An exposed beta sheet poses an awkward chemical problem: a binder must cover scattered nonpolar patches while compensating the polar groups between them for the water they lose. Here the sheet and its flanking loops belong to a ferroxidase from Galdieria, and the binder is a 66-residue, three-helix miniprotein. None of these binders has been made or tested; all structures and binding effects are predictions.

Target sequence: MITKLFCYDSVAKRYSNSLIRSFSSGILQSKQKFSTNTLSSPQQATAENWSEQDYILQADKTLEDLYDCLAEQGYEKVPNFDVELSQGVLTFKLDENRTYVLNTQRPNRQLWLSSPFSGPWRFSWNFTQREWKSTRTGIQLRTLLNEELKGLVGIHIPPEEVS

Starting binder, the initial running best: DDEDEFEKLAKQFKKIAEKVDKSDEEAEEFRDMFTESIENAQDLKQKAALLKNYLKNFKNFIKAKQ

Backbone model:
Amino acid sequence: MITKLFCYDSVAKRYSNSLIRSFSSGILQSKQKFSTNTLSSPQQATAENWSEQDYILQADKTLEDLYDCLAEQGYEKVPNFDVELSQGVLTFKLDENRTYVLNTQRPNRQLWLSSPFSGPWRFSWNFTQREWKSTRTGIQLRTLLNEELKGLVGIHIPPEEVS
Amino acid sequence: DDEDEFEKLAKQFKKIAEKVDKSDEEAEEFRDMFTESIENAQDLKQKAALLKNYLKNFKNFIKAKQ
């Protein structure tokens, strides 16, 4: 009965106006005059042209690549290892007490990490270096994971693949 | 049932979060990050999965500060 305070319905209602405002702002700005049609050139993702869908694709690719890397190594190297990726949430367990959670956070266009060793982290996409970097220290997501996992269980997390 | 599991886990989270010292900025940030992740999850199944896994890390984080 009392758990309704954390019910997603009341929380989702609070944030629905925020999502609508963000979406409407993007639409209203697009009514500005556009230039005459110029020859199209290859588009590169930047902060100015990075849509929510572009963020979702990049974030999901990162989670999928990490899932594959962890699944290839973890079940072989770590007793009772488990890894799961569902709906923008990557979870992997080194044991019953050591669980990593890495999830997408669409309103901030970030990836958020809960490490059982180092606590909470937030990562933003760096467009120049094309990698997820901590908002607190600037460390790359994959570097942080590699440093923690290599020393503990011998799992290697390679740098972000750009091509 | 996903709704029953979510309610059970949310109750546990609330109890632990109420024990967070307001002067502990790191614990407050972890609580806020956790809450915002749940708020922005797409459905009840995702919310329950996040609650289950974050709650364990949050419990351990709070214990380490005692």

## Step 1: Helices 1 and 2

Glu7Val/Lys8Asn/Lys11Gln/Met33Val is predicted to be a large loss for binding. In the starting binder, Met33 lies against target Trp112, Pro120 and Arg122, Glu7 touches target Thr3, and neither lysine makes a lasting contact. Valine may be too short to replace methionine, but the variant cannot be placed reliably, so that is an inference.

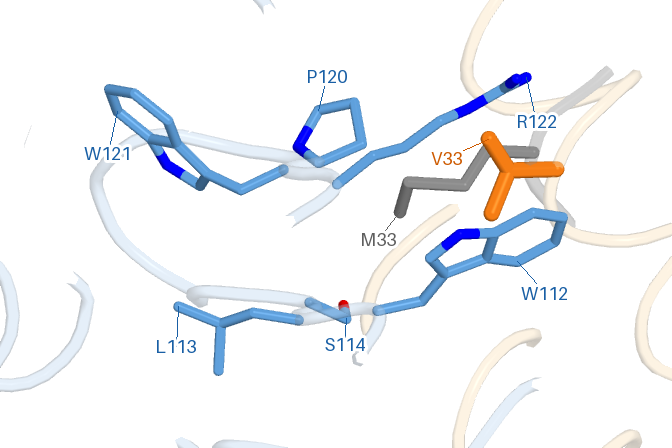
Met33Val near target Trp112, Pro120 and Arg122, with the old side chain gray, the new one orange and target residues blue. Dashes in these pictures mark polar contacts in a single prediction; the discussion ignores those that don't recur across predictions.

## Step 2: Positions 6 and 43

Phe6Gln/Asp43Arg appears to impair modelled binding severely, leaving no convincing pose. Binder Phe6 has no steady partner on the target and Asp43 only grazes target Gln87, so the contacts do not explain the result.

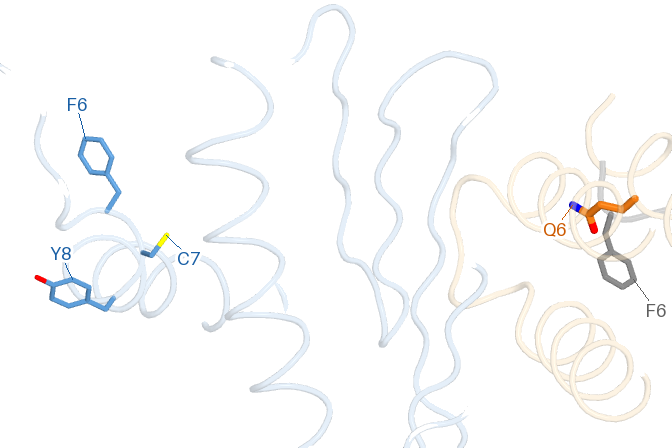
Binder Phe6Gln, shown with the target's own Phe6, Cys7 and Tyr8.

## Step 3: Across the bundle

With Ala10Ile/Met33Asn/Asp43Ile/Lys47Tyr, binding is expected to fall far below the running best. Binder Ala10 and Lys47 originally rest on target Phe6 and Tyr8, respectively; the variant's placement is uncertain. A short, polar asparagine seems a poor match for target Trp112 and Pro120, although any of the four mutations could contribute.

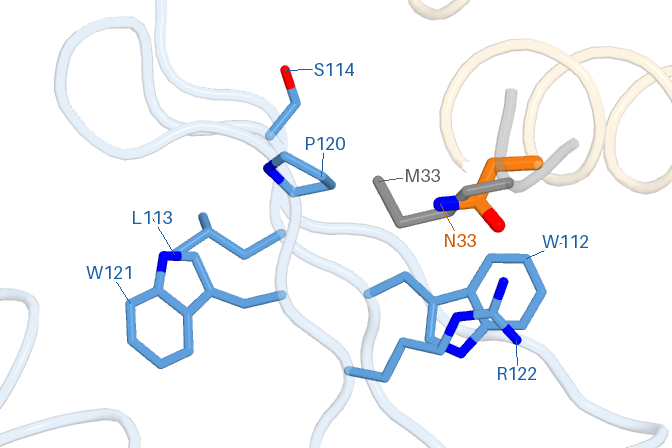
Met33Asn laid onto the earlier pose, near target Trp112, Pro120 and Arg122.

## Step 4: Serine and asparagine

Applied to the running best, Ser37Asn/Asn57Ser disfavors predicted binding. Binder Ser37 hydrogen-bonds to target Asn103, while binder Asn57 bonds to target Ser114 and the backbones of Thr99 and Ser114. The swap keeps both positions polar but alters their reach, which may matter in this setting. No dependable pose emerges, and the starting design stands.

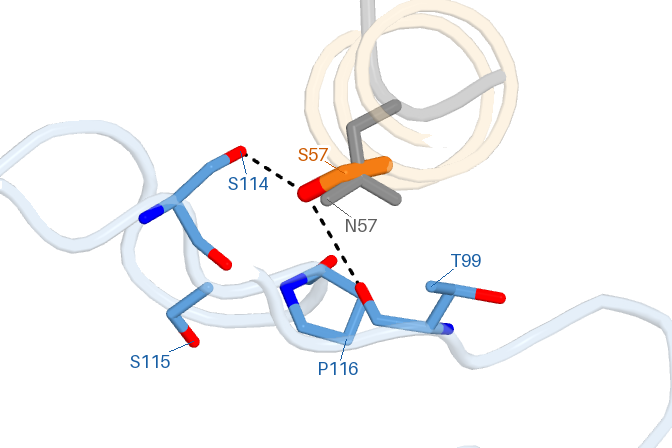
Asn57Ser beside target Thr99, Ser114 and Pro116.

## Step 5: Helix 2 to helix 3

With Arg31Lys/Thr35Ile/Asp43Asn/Asn60Gln, the binder is predicted to hold the target more firmly, and it becomes the running best. Binder Asn60 only brushes target Asn97, whereas glutamine, one methylene longer, hydrogen-bonds to that residue's backbone. Binder Lys31 and Ile35 make no stable contact, and Asn43 still grazes target Gln87. The new bond is a plausible cause, but the pose also moves and no mutation is isolated.

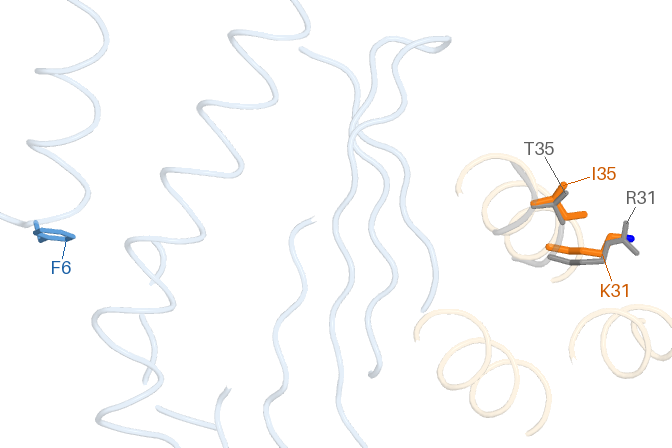
Thr35Ile and Arg31Lys, shown with target Phe6.

## Step 6: Charges and a ring

For Glu36Lys/Asn40Asp/Leu50Glu/Asn57Phe, the computed verdict is a large loss. In the running best, binder Glu36, Asn40 and Leu50 lean on target Trp112, Gln105 and Val89, respectively. The variant has no trustworthy pose, but in the old one it would put a carboxylate against that valine and forfeit the side-chain hydrogen bonding of binder Asn57.

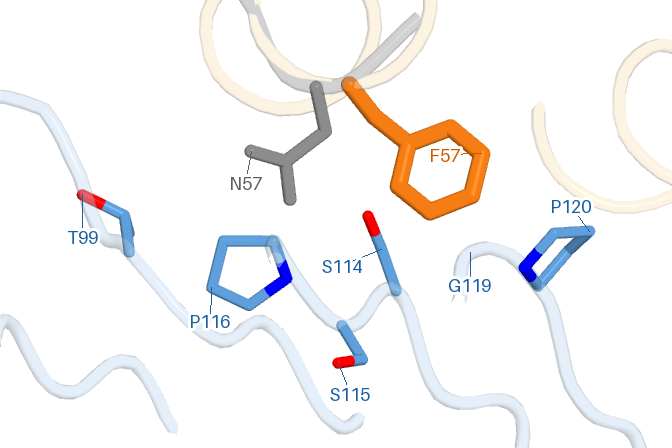
Asn57Phe laid onto the earlier pose, beside target Thr99, Ser114 and Pro116.

## Step 7: Moving the aromatics

Glu29Trp/Asn53Arg/Tyr54Leu/Asn57Tyr is a heavy loss for predicted binding. It removes the binder's Glu29 salt bridge to target Arg122 and its Tyr54 hydrogen bond to target Asn103. Arginine and tyrosine may also crowd the area around target Thr99, though the new geometry is too uncertain to tell.

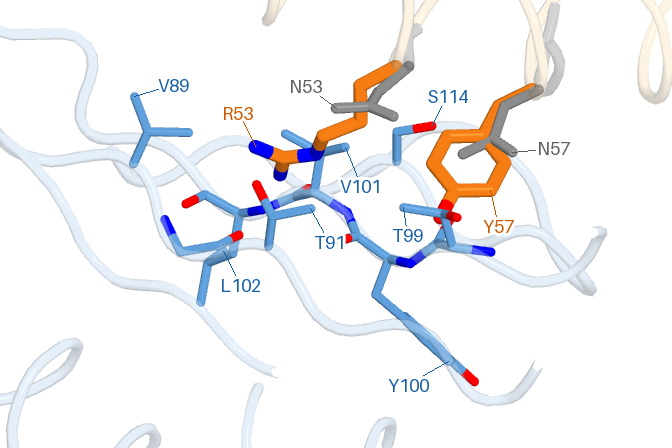
Asn53Arg and Asn57Tyr laid onto the earlier pose, near target Thr91, Thr99, Val101 and Ser114.

## Step 8: The loop and helix 3

Gln42Val/Gln46Asn/Leu50Ala/Asn57Thr appears to weaken computed binding greatly, with no settled pose. Beforehand, binder Gln42 touches target Gln87, Gln46 bonds to the backbone of target Ser86, and Leu50 covers target Val89. Shorter side chains probably fall short of this edge of the sheet, and branched threonine may not reproduce the bonds of binder Asn57.

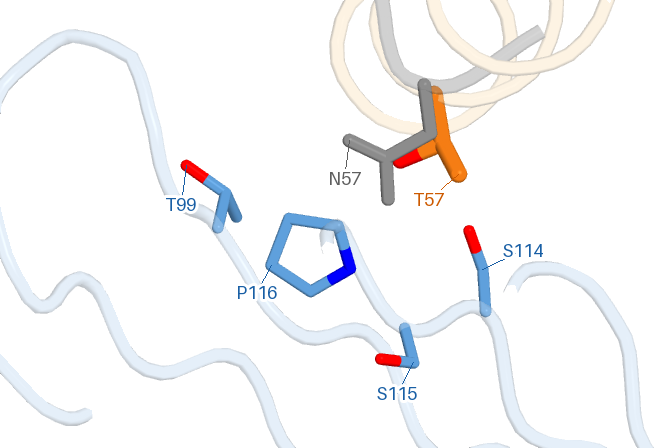
Asn57Thr laid onto the earlier pose, beside target Thr99, Ser114 and Pro116.

## Step 9: Positions 10, 37, 44 and 57

Once Ala10Leu/Ser37Asn/Leu44Pro/Asn57Ser is introduced, binding is expected to increase, and all four mutations carry forward. Binder Asn37 keeps the bond to target Asn103, adds one to Gln105 and rests on Trp112. Binder Ser57 gives up target Pro116 but bonds to Ser114 and the backbones of Thr99 and Ser114. The pose shifts, trading some contacts and pairing binder Glu36 with target Arg122.

The same swap at 37 and 57 loses in step 4, so context matters. Binder Leu10 and Pro44 have no steady target contact, yet they or the step 5 mutations may change how the helices sit.

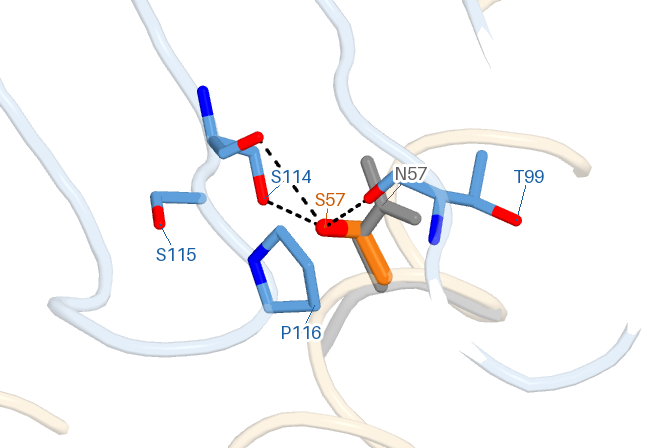
Asn57Ser near target Thr99, Ser114 and Pro116, with the old binder laid onto the new pose.

## Step 10: Position 54

Applied to the running best, Tyr54Thr strongly favors predicted binding and is kept. The tyrosine touches target Val101, Asn103 and Ser114 and hydrogen-bonds to Asn103 and the Trp112 backbone; threonine retains only Val101. As the binder resettles, its Phe30 reaches target Gly119 and its Met33 reaches target Ser114, though it leaves Arg122. This single mutation earns the credit. Perhaps the ring, for all its contacts, keeps helix 2 from seating well.

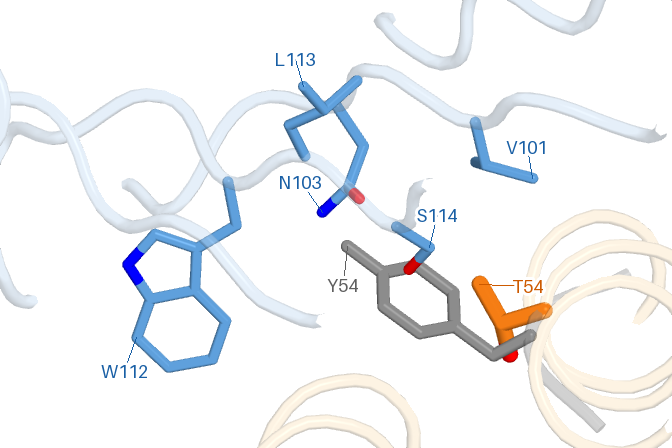
Tyr54Thr among target Val101, Asn103, Trp112 and Ser114.

## Step 11: The sheet-facing surface

With Met33Lys/Asn37Arg/Leu50His/Phe61Leu, the modelled binder holds the target far less firmly and finds no reliable pose. Binder Met33 and Asn37 both lie on target Trp112, so their replacements would probably bury positive charge near target Arg122. Histidine also brings polarity to target Val89, and leucine may cover less of the target's Pro116 to Gly119 loop than phenylalanine does.

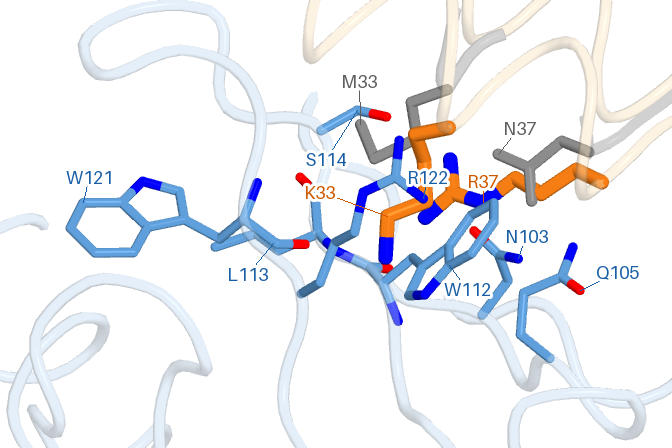
Met33Lys and Asn37Arg laid onto the earlier pose, near target Asn103, Gln105, Trp112 and Arg122.

## Step 12: Charges at the rim

The predicted verdict on Glu29Lys/Asp32Ala/Gln42Lys/Lys56Leu is a loss. Binder position 29 exchanges its salt bridge with target Arg122 for a like charge near target Arg136, and binder Lys42 sits close to target Arg106. Binder Ala32 remains marginal, while Leu56 stays on target Thr99 and removes a positive charge near Lys93. The new repulsions plausibly outweigh that relief.

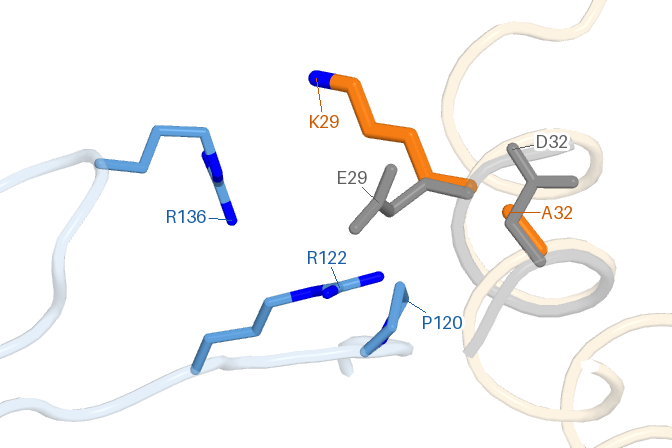
Glu29Lys and Asp32Ala with target Pro120, Arg122 and Arg136.

## Step 13: Neighbors on helix 3

Lys56Met/Ser57Asn is computed to be a large loss for binding. Binder Met56 contacts target Asn97 in place of Thr99. Binder Asn57 keeps the backbone bonds, adds a bond to target Ser114 and touches Pro116. That looks attractive locally, but the pose shifts, and binder Glu29, Phe30 and Gln46 lose their packing against target Pro120, Ser114 and Gln87, respectively. Other contacts form, so this is at most a partial explanation.

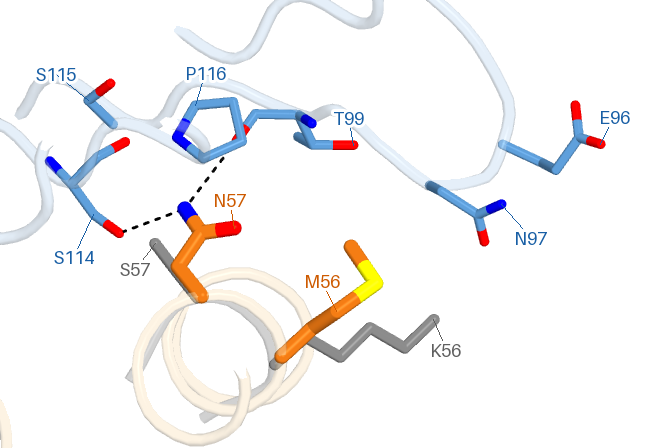
Ser57Asn and Lys56Met near target Asn97, Thr99, Ser114 and Pro116, with the old binder laid onto the new pose.

## Step 14: Two leucines

Glu26Leu/Ala49Leu appears to improve modelled binding and joins the running best. Binder Glu26 only skims target Ser118 and Pro120, whereas leucine settles onto the proline. Binder Ala49 has no lasting contact, but Leu49 reaches target Ser86, Gln87 and Val89. Both presumably bury more nonpolar surface, and their shares cannot be separated.

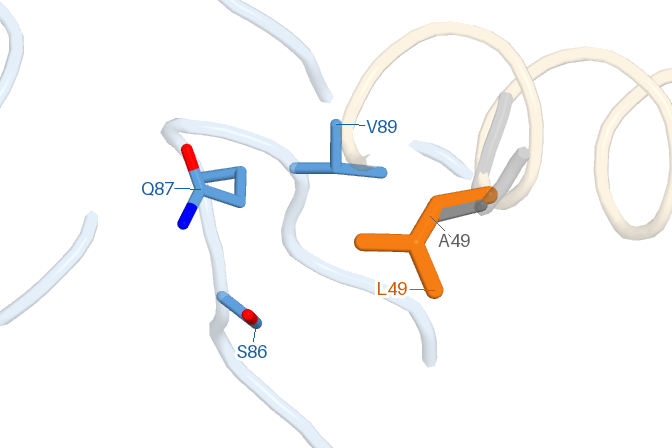
Ala49Leu beside target Ser86, Gln87 and Val89.

## Step 15: Three acids and a valine

With Phe30Glu/Met33Asp/Asn37Val/Gln42Glu, binding is expected to drop sharply from the running best. Binder Glu30 and Asp33 form salt bridges with target Arg136 and Arg122, respectively, but binder Glu29 loses its own as the pose moves. Binder Val37 cannot hydrogen-bond to target Asn103 or Gln105, and Glu42 simply stays against target Arg106. The new ion pairs apparently fail to repay the lost bonds and hydrophobic cover.

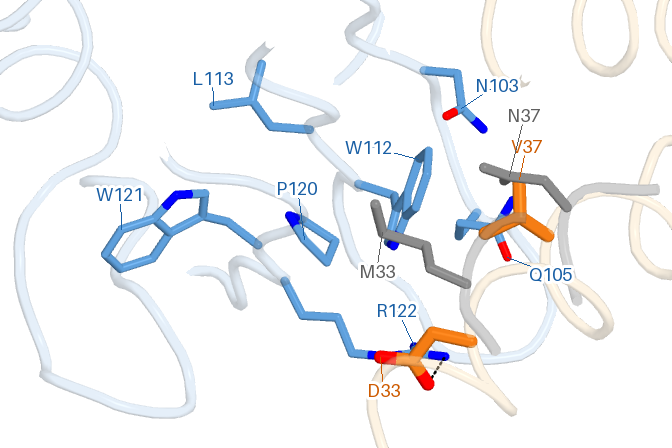
Met33Asp and Asn37Val with target Asn103, Gln105, Trp112 and Arg122.

## Step 16: Rings on helix 2

Applied to the running best, Asn37Phe/Asn40His is predicted to disfavor binding. In a shifted pose, binder Phe37 lies on target Asn103 and Trp112, and His40 stays against target Pro107. The asparagines' hydrogen bonds to target Asn103 and Gln105 disappear, however, suggesting that these amides need polar partners as well as cover.

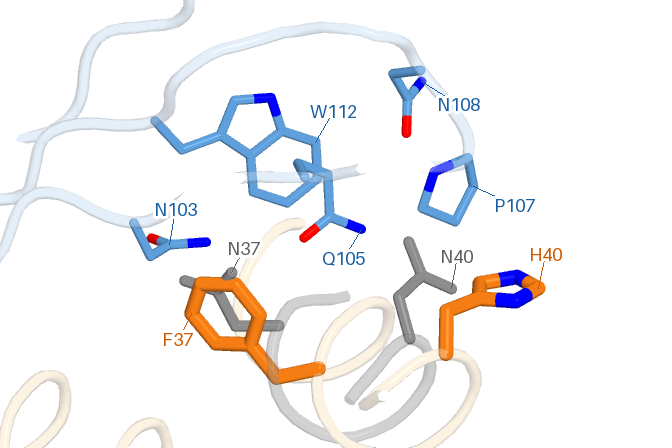
Asn37Phe and Asn40His with target Asn103, Gln105, Pro107 and Trp112.

## What this target wants

The overall best is the step 14 design, predicted to bind far better than the start, with a confidently modelled interface.

Final binder: DDEDEFEKLLKQFKKIAEKVDKSDELAEEFKDMFIENIENAQNPKQKALLLKNTLKSFKQFIKAKQ

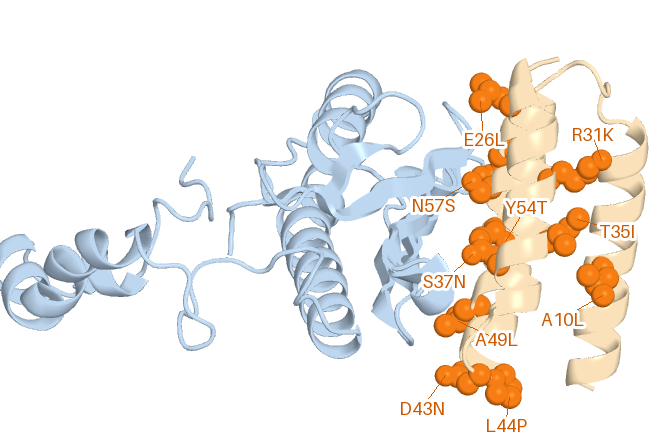
The final complex, with the target pale blue, the binder pale orange and side chains that differ from the start as orange spheres.

The predictions favor two hydrophobic groups on the binder. Leu26, Phe30, Met33 and Phe61 cover the target from Trp112 to Pro120, while Leu49 and Leu50 cover the area around target Val89. Between them, binder position 54 does far better as a compact threonine on target Val101 than as tyrosine.

They also favor neutral hydrogen-bonding side chains of suitable length: binder Asn37 and Asn40 for the target's Asn103 and Gln105 region, and binder Gln46, Ser57 and Gln60 for exposed target backbone. At the rim, binder Glu29 and Glu36 complement target Arg122.

The models argue against positive charge near the target's arginines, charged or shortened residues in the hydrophobic groups, and rings at binder positions 37 and 57. Apart from Thr54, these preferences are inferred from contacts and combined mutations, and the Asn37 and Ser57 pair shows that the same change can fare differently as the rest of the binder changes.